Biochemist: The target is the pentapeptide repeat-containing protein from Paucilactobacillus nenjiangensis, and the binder is an antibody Fv, numbered sequentially along each chain. Every structure and every binding outcome in this conversation is computed: a model's prediction, not a measured value.

Target sequence: MNQATVDKMIVEHEQWLDDHETGNRADFSNLDLSSNSFAYHDLSYAIFDGANLSRADFEDDILNGTSFVGAIMIATDLSYAAMFGTDFQYAELTNAFVDDIYGAGVDFRHCLIDDFEEISQHISDARFDDEV

Starting heavy-chain and light-chain variable domains: VH: DVQLQESGPSLVKPSQTLSLTCSVTGDLVSSKLWSWIRKFPGNRLEYMGFVLHDGTTKYNPSLKSRISITRDTSKNQYYLDLNSVTTEDTATYYCANGRLDYWGQGTLVTVSA VL: DIVLTQSPATLSVTPGNSVSLSCRASQSLMESLHWYQQKSHESPRLLIKYAKFLESGIPSRFSGSGSGTDFTLSINSVETEDFGMYFCQQALTYLRTFGGGTKLEIK

Structure prediction before any mutation:
């Protein structure tokens, strides 16, 4: 997607976080956002459901309550992100960069993850698929 | 490792503009978020604002009309300008990265007639 | 605006004893609170990230706890190098705010 359009949506989202009567909550659902940059922003409660986020940059973002349900996140950079109550159900997280992420109450059920050990270090009460 | 170094005058007269430079090594000013913070004589810390990798800024509302943070990516530096200073702006000024885990040494700026 | 209230303002302790420092937030931060130490003539030093995670290189006698609005920094067996100022800082928003600080001094 054109980065200038993405940047405008981010600005409006951050305005919405400051005052819900201004700006617009960002809804990036089902968009092709491969390789786009979202780094160094507050994207709390933004929606990325079903988006293609392959190689997208979320470095050092605030992602509290952000939804990535069913998103394609192959080689996505999530390093240094805060994620409290973030939803990754059904997401494809293969080769995602998860260095130094922090959070609690993150939902990883039904997703594809190849770096489970790193995620477990700093995420309290993370939800994974039940193994019986 | 990231290193930051503040430079600028140690004395500024009231009503003038306080101008400081932060020189960054070990990372690119063009790639990250960079902050200015100050500590008043009573040990109170105030986050002043930041500049993003794309030049976007956000400022503490208490300083909004007086503060400007800019950068020169070719010199790998970013800057603080604080207009119309008073003696209440006397403080130690720090530059720091966005996560506030790397800080400069700090520079004391005294505002006095 | 998110306001952080630290208490006590000054805490006197004999080296070898343990102390706890309080930080209370005006609204829930979840766990997005950091702790800093600043000794005389030094820059602030990050101790604890996200309420409880010890920064690399920080001695294990430091620990943090809390969530929501009530946070605690604990120092088990205070050493002489630990005296100085301690600040909490909210990381819920990019425009950070700091608490007023607690001075830890020798009794």
């Amino acid at each position: 997607m054109n980065q200038a359009t993405v940047d405008k949506m981010i600005v409006e989202h951050e305005q919405w976080l400051d005052d819900h009567e201004t700006g617009n909550r960002a809804d990036f659902s089902n968009l092709d956002l491969s390789s786009n940059s979202f780094a160094y922003h507050d994207l709390s409660y933004a929606i990325f459901d079903g988006a293609n986020l392959s190689r997208a940059d979320f470095e050092d973002d605030i992602l509290n309550g952000t939804s990535f349900v069913g998103a394609i996140m192959i080689a996505t950079d999530l390093s240094y992100a805060a994620m409290f109550g973030t939803d990754f159900q059904y997401a494809e997280l293969t080769n995602a960069f998860v260095d130094d992420i922090y959070g609690a109450g993150v939902d990883f059920r039904h997703c594809l993850i190849d770096d489970f050990e790193e995620i477990s270090q700093h995420i309290s009460d993370a939800r994974f698929d039940d193994e019986v | 490792d990231v290193q930051l170094q503040e430079s600028g005058p140690s004395l500024v007269k009231p009503s003038q503009t306080l101008s400081l430079t932060c020189s960054v090594t070990g990372d690119l000013v063009s790639s990250k978020l960079w902050s200015w913070i100050r500590k008043f004589p009573g040990n109170r810390l105030e986050y002043m604002g930041f500049v993003l990798h794309d030049g976007t800024t956000k400022y503490n509302p208490s300083l909004k009309s007086r503060i400007s943070i800019t950068r020169d990516t070719s010199k790998n530096q970013y800057y603080l300008d604080l207009n119309s200073v008073t003696t209440e702006d006397t403080a130690t000024y720090y530059c720091a990265n966005g996560r506030l885990d790397y800080w400069g040494q700090g520079t004391l700026v005294t505002v006095s007639a | 605006d998110i306001v952080l209230t630290q208490s006590p303002a000054t805490l006197s302790v004999t080296p070898g004893n343990s102390v706890s420092l309080s930080c209370r937030a005006s609204q829930s931060l979840m766990e997005s609170l950091h702790w800093y130490q600043q000794k005389s003539h030094e820059s602030p030093r990050l101790l604890i990230k996200y309420a409880k995670f010890l920064e690399s290189g920080i001695p294990s006698r430091f620990s943090g706890s809390g969530s929501g609005t009530d946070f605690t920094l604990s120092i088990n067996s205070v050493e002489t190098e630990d005296f100085g100022m301690y600040f909490c800082q909210q990381a819920l928003t990019y425009l950070r705010t700091f608490g007023g600080g607690t001075k830890l001094e020798i009794k």

The first variant is light-chain Y94S. Y94 sits in CDR-L3, lies against the target's Y40, H41, D42 and I62, and its side chain hydrogen-bonds to the backbone of D60. What does serine do there?

Structural biologist: The modelled interface deteriorates badly, so the starting design stays the template. The model can't settle on a placement for the complex, which leaves no new contacts to read. Serine is probably too small to cover the loop surface that tyrosine covered.

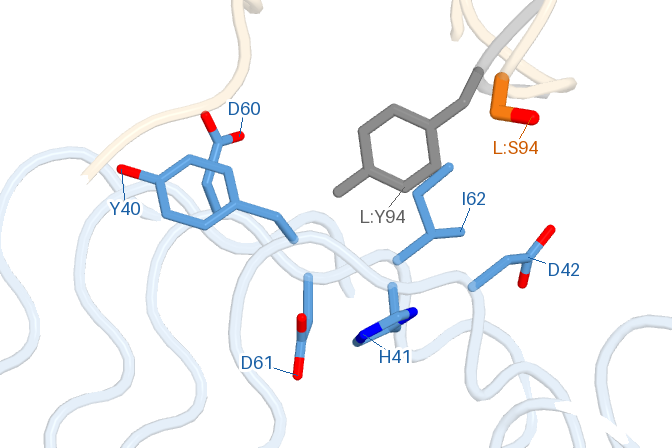
Close-up of light-chain Y94S laid onto the earlier design's pose, near target residues Y40, H41, D60 and I62, with the old side chain gray, the new one orange and the target's residues blue. The close-ups each come from a single predicted structure, whose polar contacts are dashed; the description keeps to bonds found in a majority of the models.

Biochemist: Now three light-chain replacements together: K49G, L92F and Y94F. Framework K49 forms a salt bridge with the target's D100 and touches Y102, with a hydrogen bond as well. L92, in CDR-L3, only grazes D42, I62 and N64. Y94 has the contacts you just heard.

Structural biologist: This variant is far less likely to bind, by the model, and the template is unchanged. Again there is no trustworthy arrangement to inspect. Glycine removes the whole lysine side chain, charge included, which may contribute, but the three replacements can't be separated.

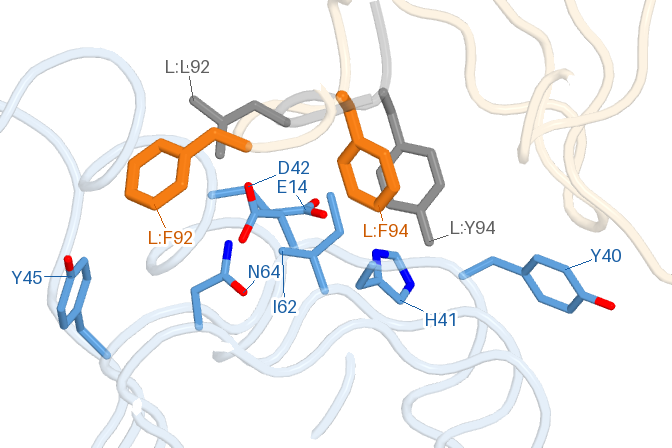
Close-up of light-chain Y94F and L92F, near target residues Y40, D42, I62 and N64.

Biochemist: Consider light-chain F53Y alone. F53 is in CDR-L2, where its ring rests against the target's Y102 and H122. Tyrosine keeps the ring and adds a hydroxyl.

Structural biologist: Predicted affinity increases, and Y53 enters the template. The ring keeps both neighbors, and the side chain now hydrogen-bonds to the backbone of H122. That extra polar contact is a plausible reason for the gain.

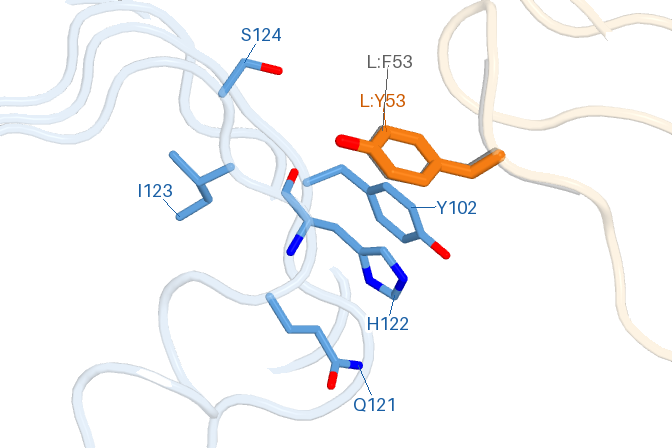
Close-up of light-chain F53Y, near target residues Y102, H122 and S124.

Biochemist: The next variant combines heavy-chain S31W with light-chain A91V and L92D. All three old residues sit in CDR loops and make only slight contact: S31 with the target's Y40, A91 with I62, and L92 with D42, I62 and N64.

Structural biologist: Together they are predicted to be very harmful, so the template stands. The model offers no reliable pose. An aspartate at 92 would bring negative charge near the target's D42, which could hurt, but the bulkier W31 and V91 are equally open to suspicion.

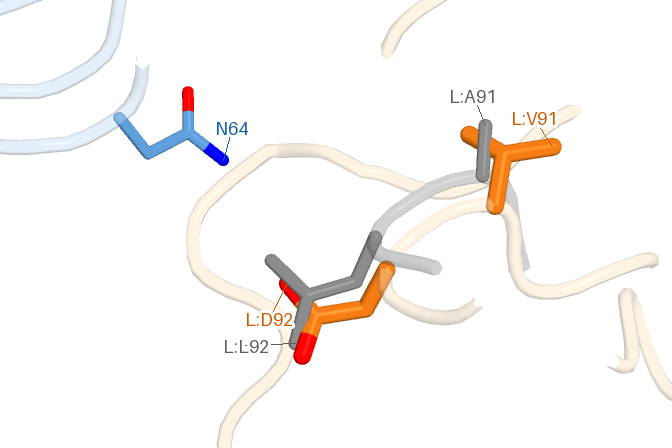
Close-up of light-chain L92D and A91V laid onto the earlier design's pose, near target residue N64.

Biochemist: What about heavy-chain H53N? H53 is in CDR-H2, with its ring against the target's Y40.

Structural biologist: That single replacement is predicted to weaken binding severely. The template keeps H53. No dependable contacts are modelled for N53; the likely loss is the aromatic surface facing Y40, since asparagine is polar but smaller and has no ring.

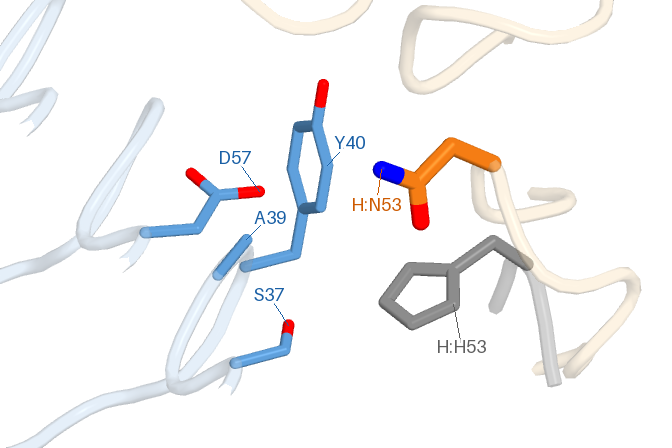
Close-up of heavy-chain H53N, near target residues S37, A39 and Y40.

Biochemist: Back to light-chain position 53, this time Y53S. The template's tyrosine covers the target's Y102 and H122 and hydrogen-bonds to the H122 backbone.

Structural biologist: By the model, the variant is much less likely to bind, and Y53 remains. The predicted complex loses its definition altogether. Serine still has a hydroxyl but no ring, so the aromatic bulk is probably what this spot depends on most.

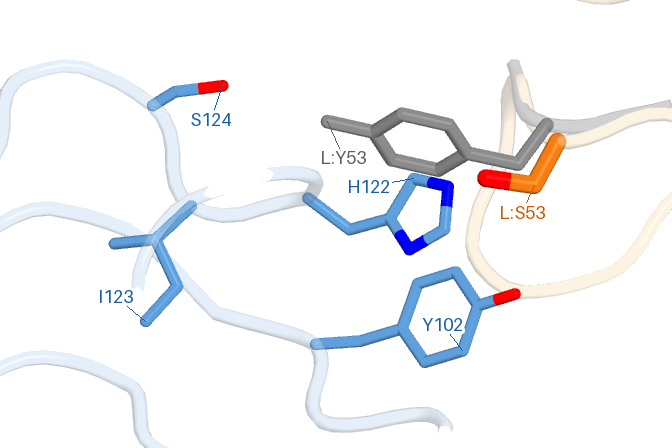
Close-up of light-chain Y53S laid onto the earlier design's pose, near target residues Y102, H122 and S124.

Biochemist: Here is another triple: heavy-chain L52N with light-chain Y53F and L92Y. L52, in CDR-H2, just brushes the target's Y40 and H41. Y53F gives up the hydroxyl that bonds to the H122 backbone, and L92 has its slight contacts with D42, I62 and N64.

Structural biologist: The modelled interface improves, and all three replacements join the template. N52's side chain now hydrogen-bonds to the backbone of Y40, while F53 still covers Y102 and H122. Y92 stays at the margin, reaching Y45 as well. Nearby, heavy-chain H53 gains a hydrogen bond to the backbone of A39, heavy-chain D54 gains one to H41, and light-chain Y94 gains one to D60. The added polar contacts around the Y40 loop probably outweigh the one lost at H122, though no single replacement can claim the gain.

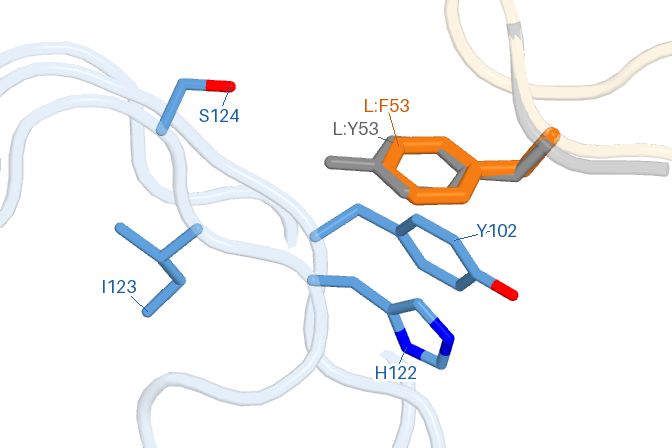
Close-up of light-chain Y53F, near target residues Y102, H122 and S124.

Biochemist: Take light-chain Y50L. Y50 is in CDR-L2 and lies against the target's A82, F84 and Y102, a small hydrophobic residue and two aromatics, all on strands. Leucine is greasy too.

Structural biologist: It is predicted to be strongly harmful, and the template keeps Y50. The model doesn't commit to any binding arrangement. Leucine is hydrophobic but smaller and not aromatic, so it probably covers F84 and Y102 less well.

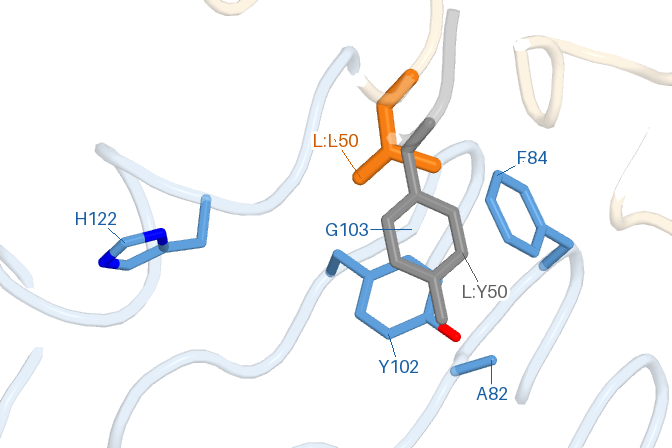
Close-up of light-chain Y50L, near target residues A82, F84 and Y102.

Biochemist: Now light-chain Y94K. In the current template Y94 touches the target's Y40, H41, D42 and I62, and hydrogen-bonds to both the backbone and the side chain of D60.

Structural biologist: The variant is more likely to bind, by the model, and K94 is carried forward. Lysine still lies along Y40, H41 and I62, although D42 drops out. It keeps the hydrogen bond to the D60 backbone and adds a salt bridge with the D60 side chain. Opposite charges meeting there probably explain the gain, and lysine is long enough to keep much of the tyrosine's contact.

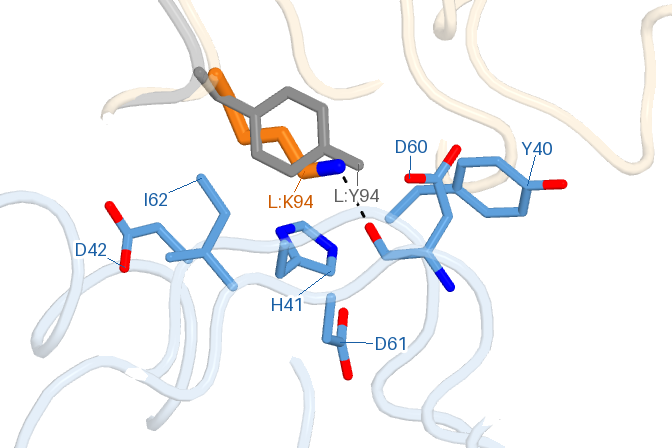
Close-up of light-chain Y94K, near target residues Y40, H41, D60 and I62.

Biochemist: Next is heavy-chain D54Y. D54, in CDR-H2, hydrogen-bonds to the target's H41 but also sits near D7, a like charge. Tyrosine removes that negative charge.

Structural biologist: Even so, predicted affinity decreases sharply, and D54 stays in the template. Y54 does find partners: it lies against D7 and hydrogen-bonds to Q3 and S37. Heavy-chain H53 also reaches A39, and light-chain K49 pairs with D100. But the hydrogen bond to H41 is gone, along with those from N52 and H53 to the backbones of Y40 and A39. The bulkier ring may disturb the loop's polar contacts, at a cost the new ones don't repay.

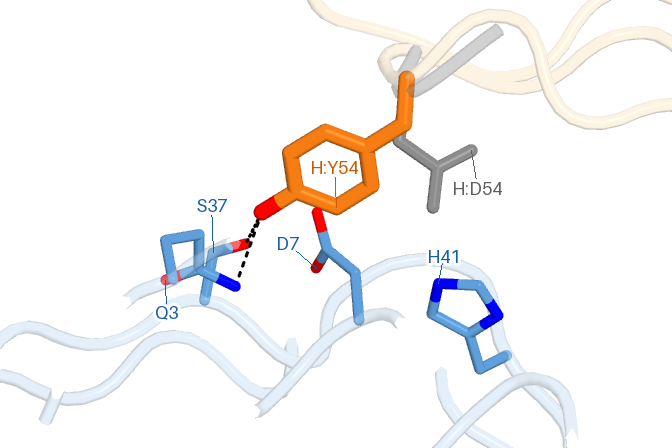
Close-up of heavy-chain D54Y, near target residues Q3, D7, S37 and H41.

Biochemist: Another combination puts heavy-chain L33V with light-chain K49N and F53Y. L33, in CDR-H1, rests on the target's Y40; K49 touches and hydrogen-bonds to Y102; F53 covers Y102 and H122.

Structural biologist: This combination is predicted to weaken binding, so the template is untouched. V33 stays on Y40, N49 touches Y102 without the hydrogen bond, and Y53 bonds to the H122 backbone. Heavy-chain F50 and N52 move onto Y40 and H53 onto A39, but K32 and H53 leave Y40, and D54 loses H41. Asparagine is shorter than lysine and uncharged, which may matter, but the shared change hides each contribution.

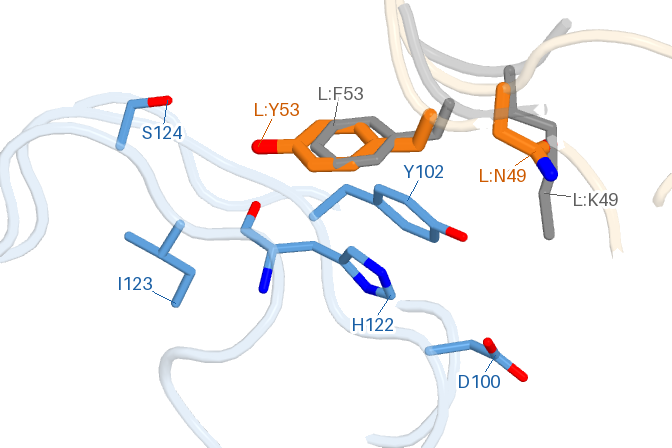
Close-up of light-chain F53Y and K49N, near target residues D100, Y102 and H122.

Biochemist: And light-chain F53Y by itself in this template, where F53 lies against the target's Y102 and H122?

Structural biologist: It is predicted to be harmless, neither helping nor hurting, and the template keeps F53. Y53 touches the same two residues, but this time no hydrogen bond to H122 appears. With the ring contacts preserved and nothing added, an even result makes sense.

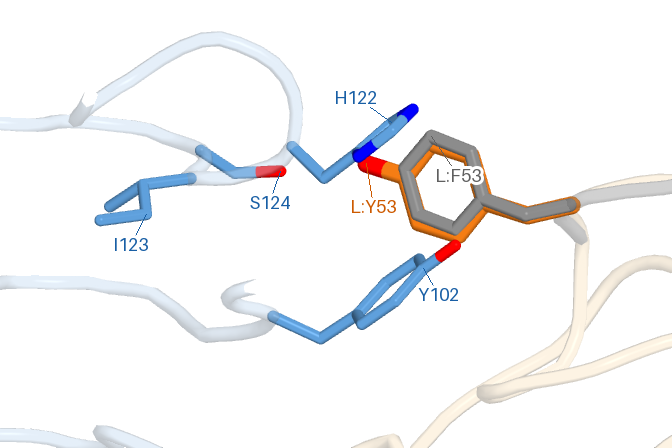
Close-up of light-chain F53Y, near target residues Y102, H122 and S124.

Biochemist: Light-chain S32L puts a larger, greasy side chain in CDR-L1, where S32 barely meets the target's F84.

Structural biologist: The modelled interface deteriorates heavily, and S32 stays. Oddly, L32 makes fuller contact with F84. The contacts don't explain the loss; crowding by the larger side chain is only a possibility.

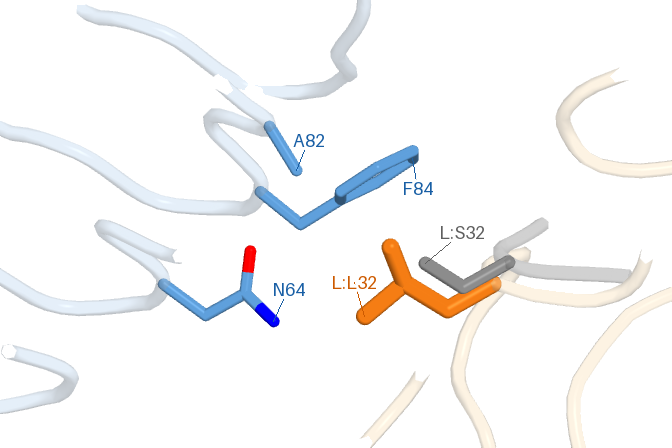
Close-up of light-chain S32L, near target residues N64, A82 and F84.

Biochemist: How does light-chain Y92V fare? Y92 is in CDR-L3, lightly touching the target's D42, Y45, I62 and N64.

Structural biologist: Predicted affinity holds level, so the template keeps Y92. V92 still grazes D42, I62 and N64 and loses only Y45. A side chain with such slight contacts probably has little to lose.

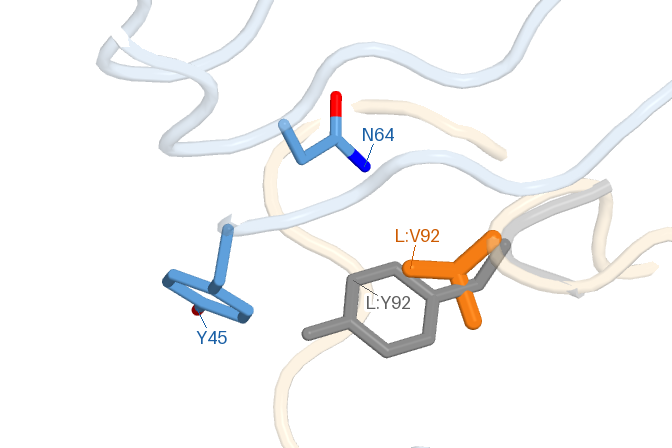
Close-up of light-chain Y92V, near target residues Y45 and N64.

Biochemist: In the next variant, light-chain E31N, F53L and K94D come together. E31, in CDR-L1, touches the target's F84; F53 covers Y102 and H122; K94 pairs with D60 and lies on Y40, H41 and I62.

Structural biologist: The trio is predicted to be severely harmful, and the template holds. No pose can be trusted. D94 would place a negative charge where lysine met D60, a likely source of trouble, but losing the ring at 53 or changing E31 could also contribute.

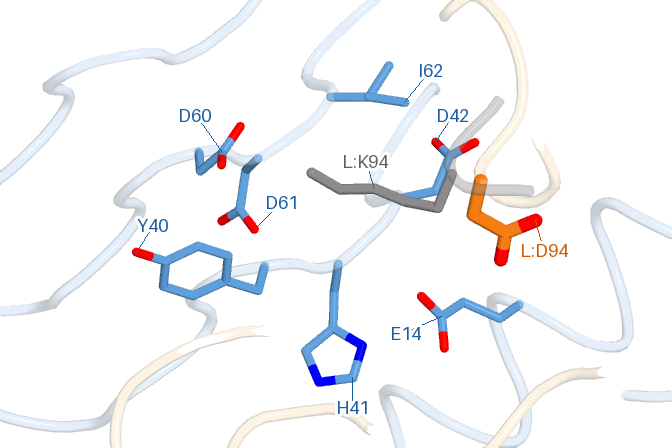
Close-up of light-chain K94D laid onto the earlier design's pose, near target residues Y40, H41, D60 and I62.

Biochemist: So which design stands as the overall best?

Structural biologist: It is the template that took up light-chain K94. It differs from the start by heavy-chain L52N and light-chain L92Y and Y94K, and is predicted to bind far better.

Best design, heavy-chain and light-chain variable domains: VH: DVQLQESGPSLVKPSQTLSLTCSVTGDLVSSKLWSWIRKFPGNRLEYMGFVNHDGTTKYNPSLKSRISITRDTSKNQYYLDLNSVTTEDTATYYCANGRLDYWGQGTLVTVSA VL: DIVLTQSPATLSVTPGNSVSLSCRASQSLMESLHWYQQKSHESPRLLIKYAKFLESGIPSRFSGSGSGTDFTLSINSVETEDFGMYFCQQAYTKLRTFGGGTKLEIK

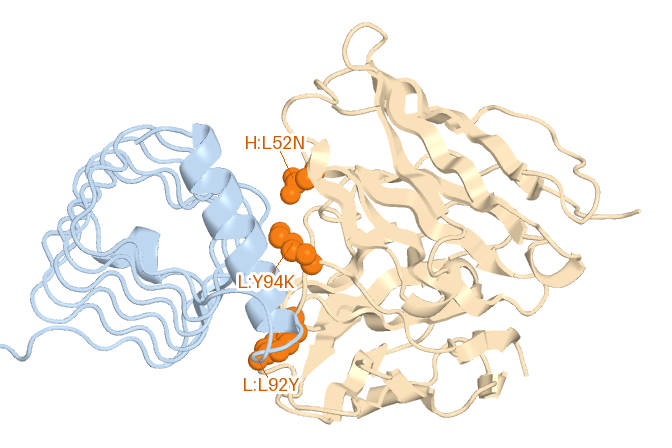
The whole final complex, with the target pale blue, the binder pale orange and the side chains that differ from the start shown as orange spheres.

Biochemist: What does this target want from a binder?

Structural biologist: The predictions favor a long, positively charged side chain at light-chain 94, facing D60. Tyrosine serves less well, serine fails, and aspartate fares badly in company. Light-chain 53 wants an aromatic ring against Y102 and H122; phenylalanine and tyrosine are interchangeable in the later template, while serine is very poor. Light-chain 50 favors tyrosine over leucine, and heavy-chain 53 favors histidine over asparagine.

Keep heavy-chain D54 despite its acidic neighbor D7, and keep light-chain 32 small. Light-chain 92 accepts tyrosine or valine. Heavy-chain N52 looks useful for its bond to the Y40 backbone, and light-chain K49 looks worth keeping beside Y102, but both were changed only in groups, so that advice is tentative. Heavy-chain K58 and R99 form salt bridges with D18 and D60; they were never varied, yet they fit the same pattern of positive charge meeting the target's acids.

Above all, avoid trimming the side chains that cover Y40, F84 and Y102, be wary of new negative charge near D60, and don't assume that an added contact means stronger predicted binding.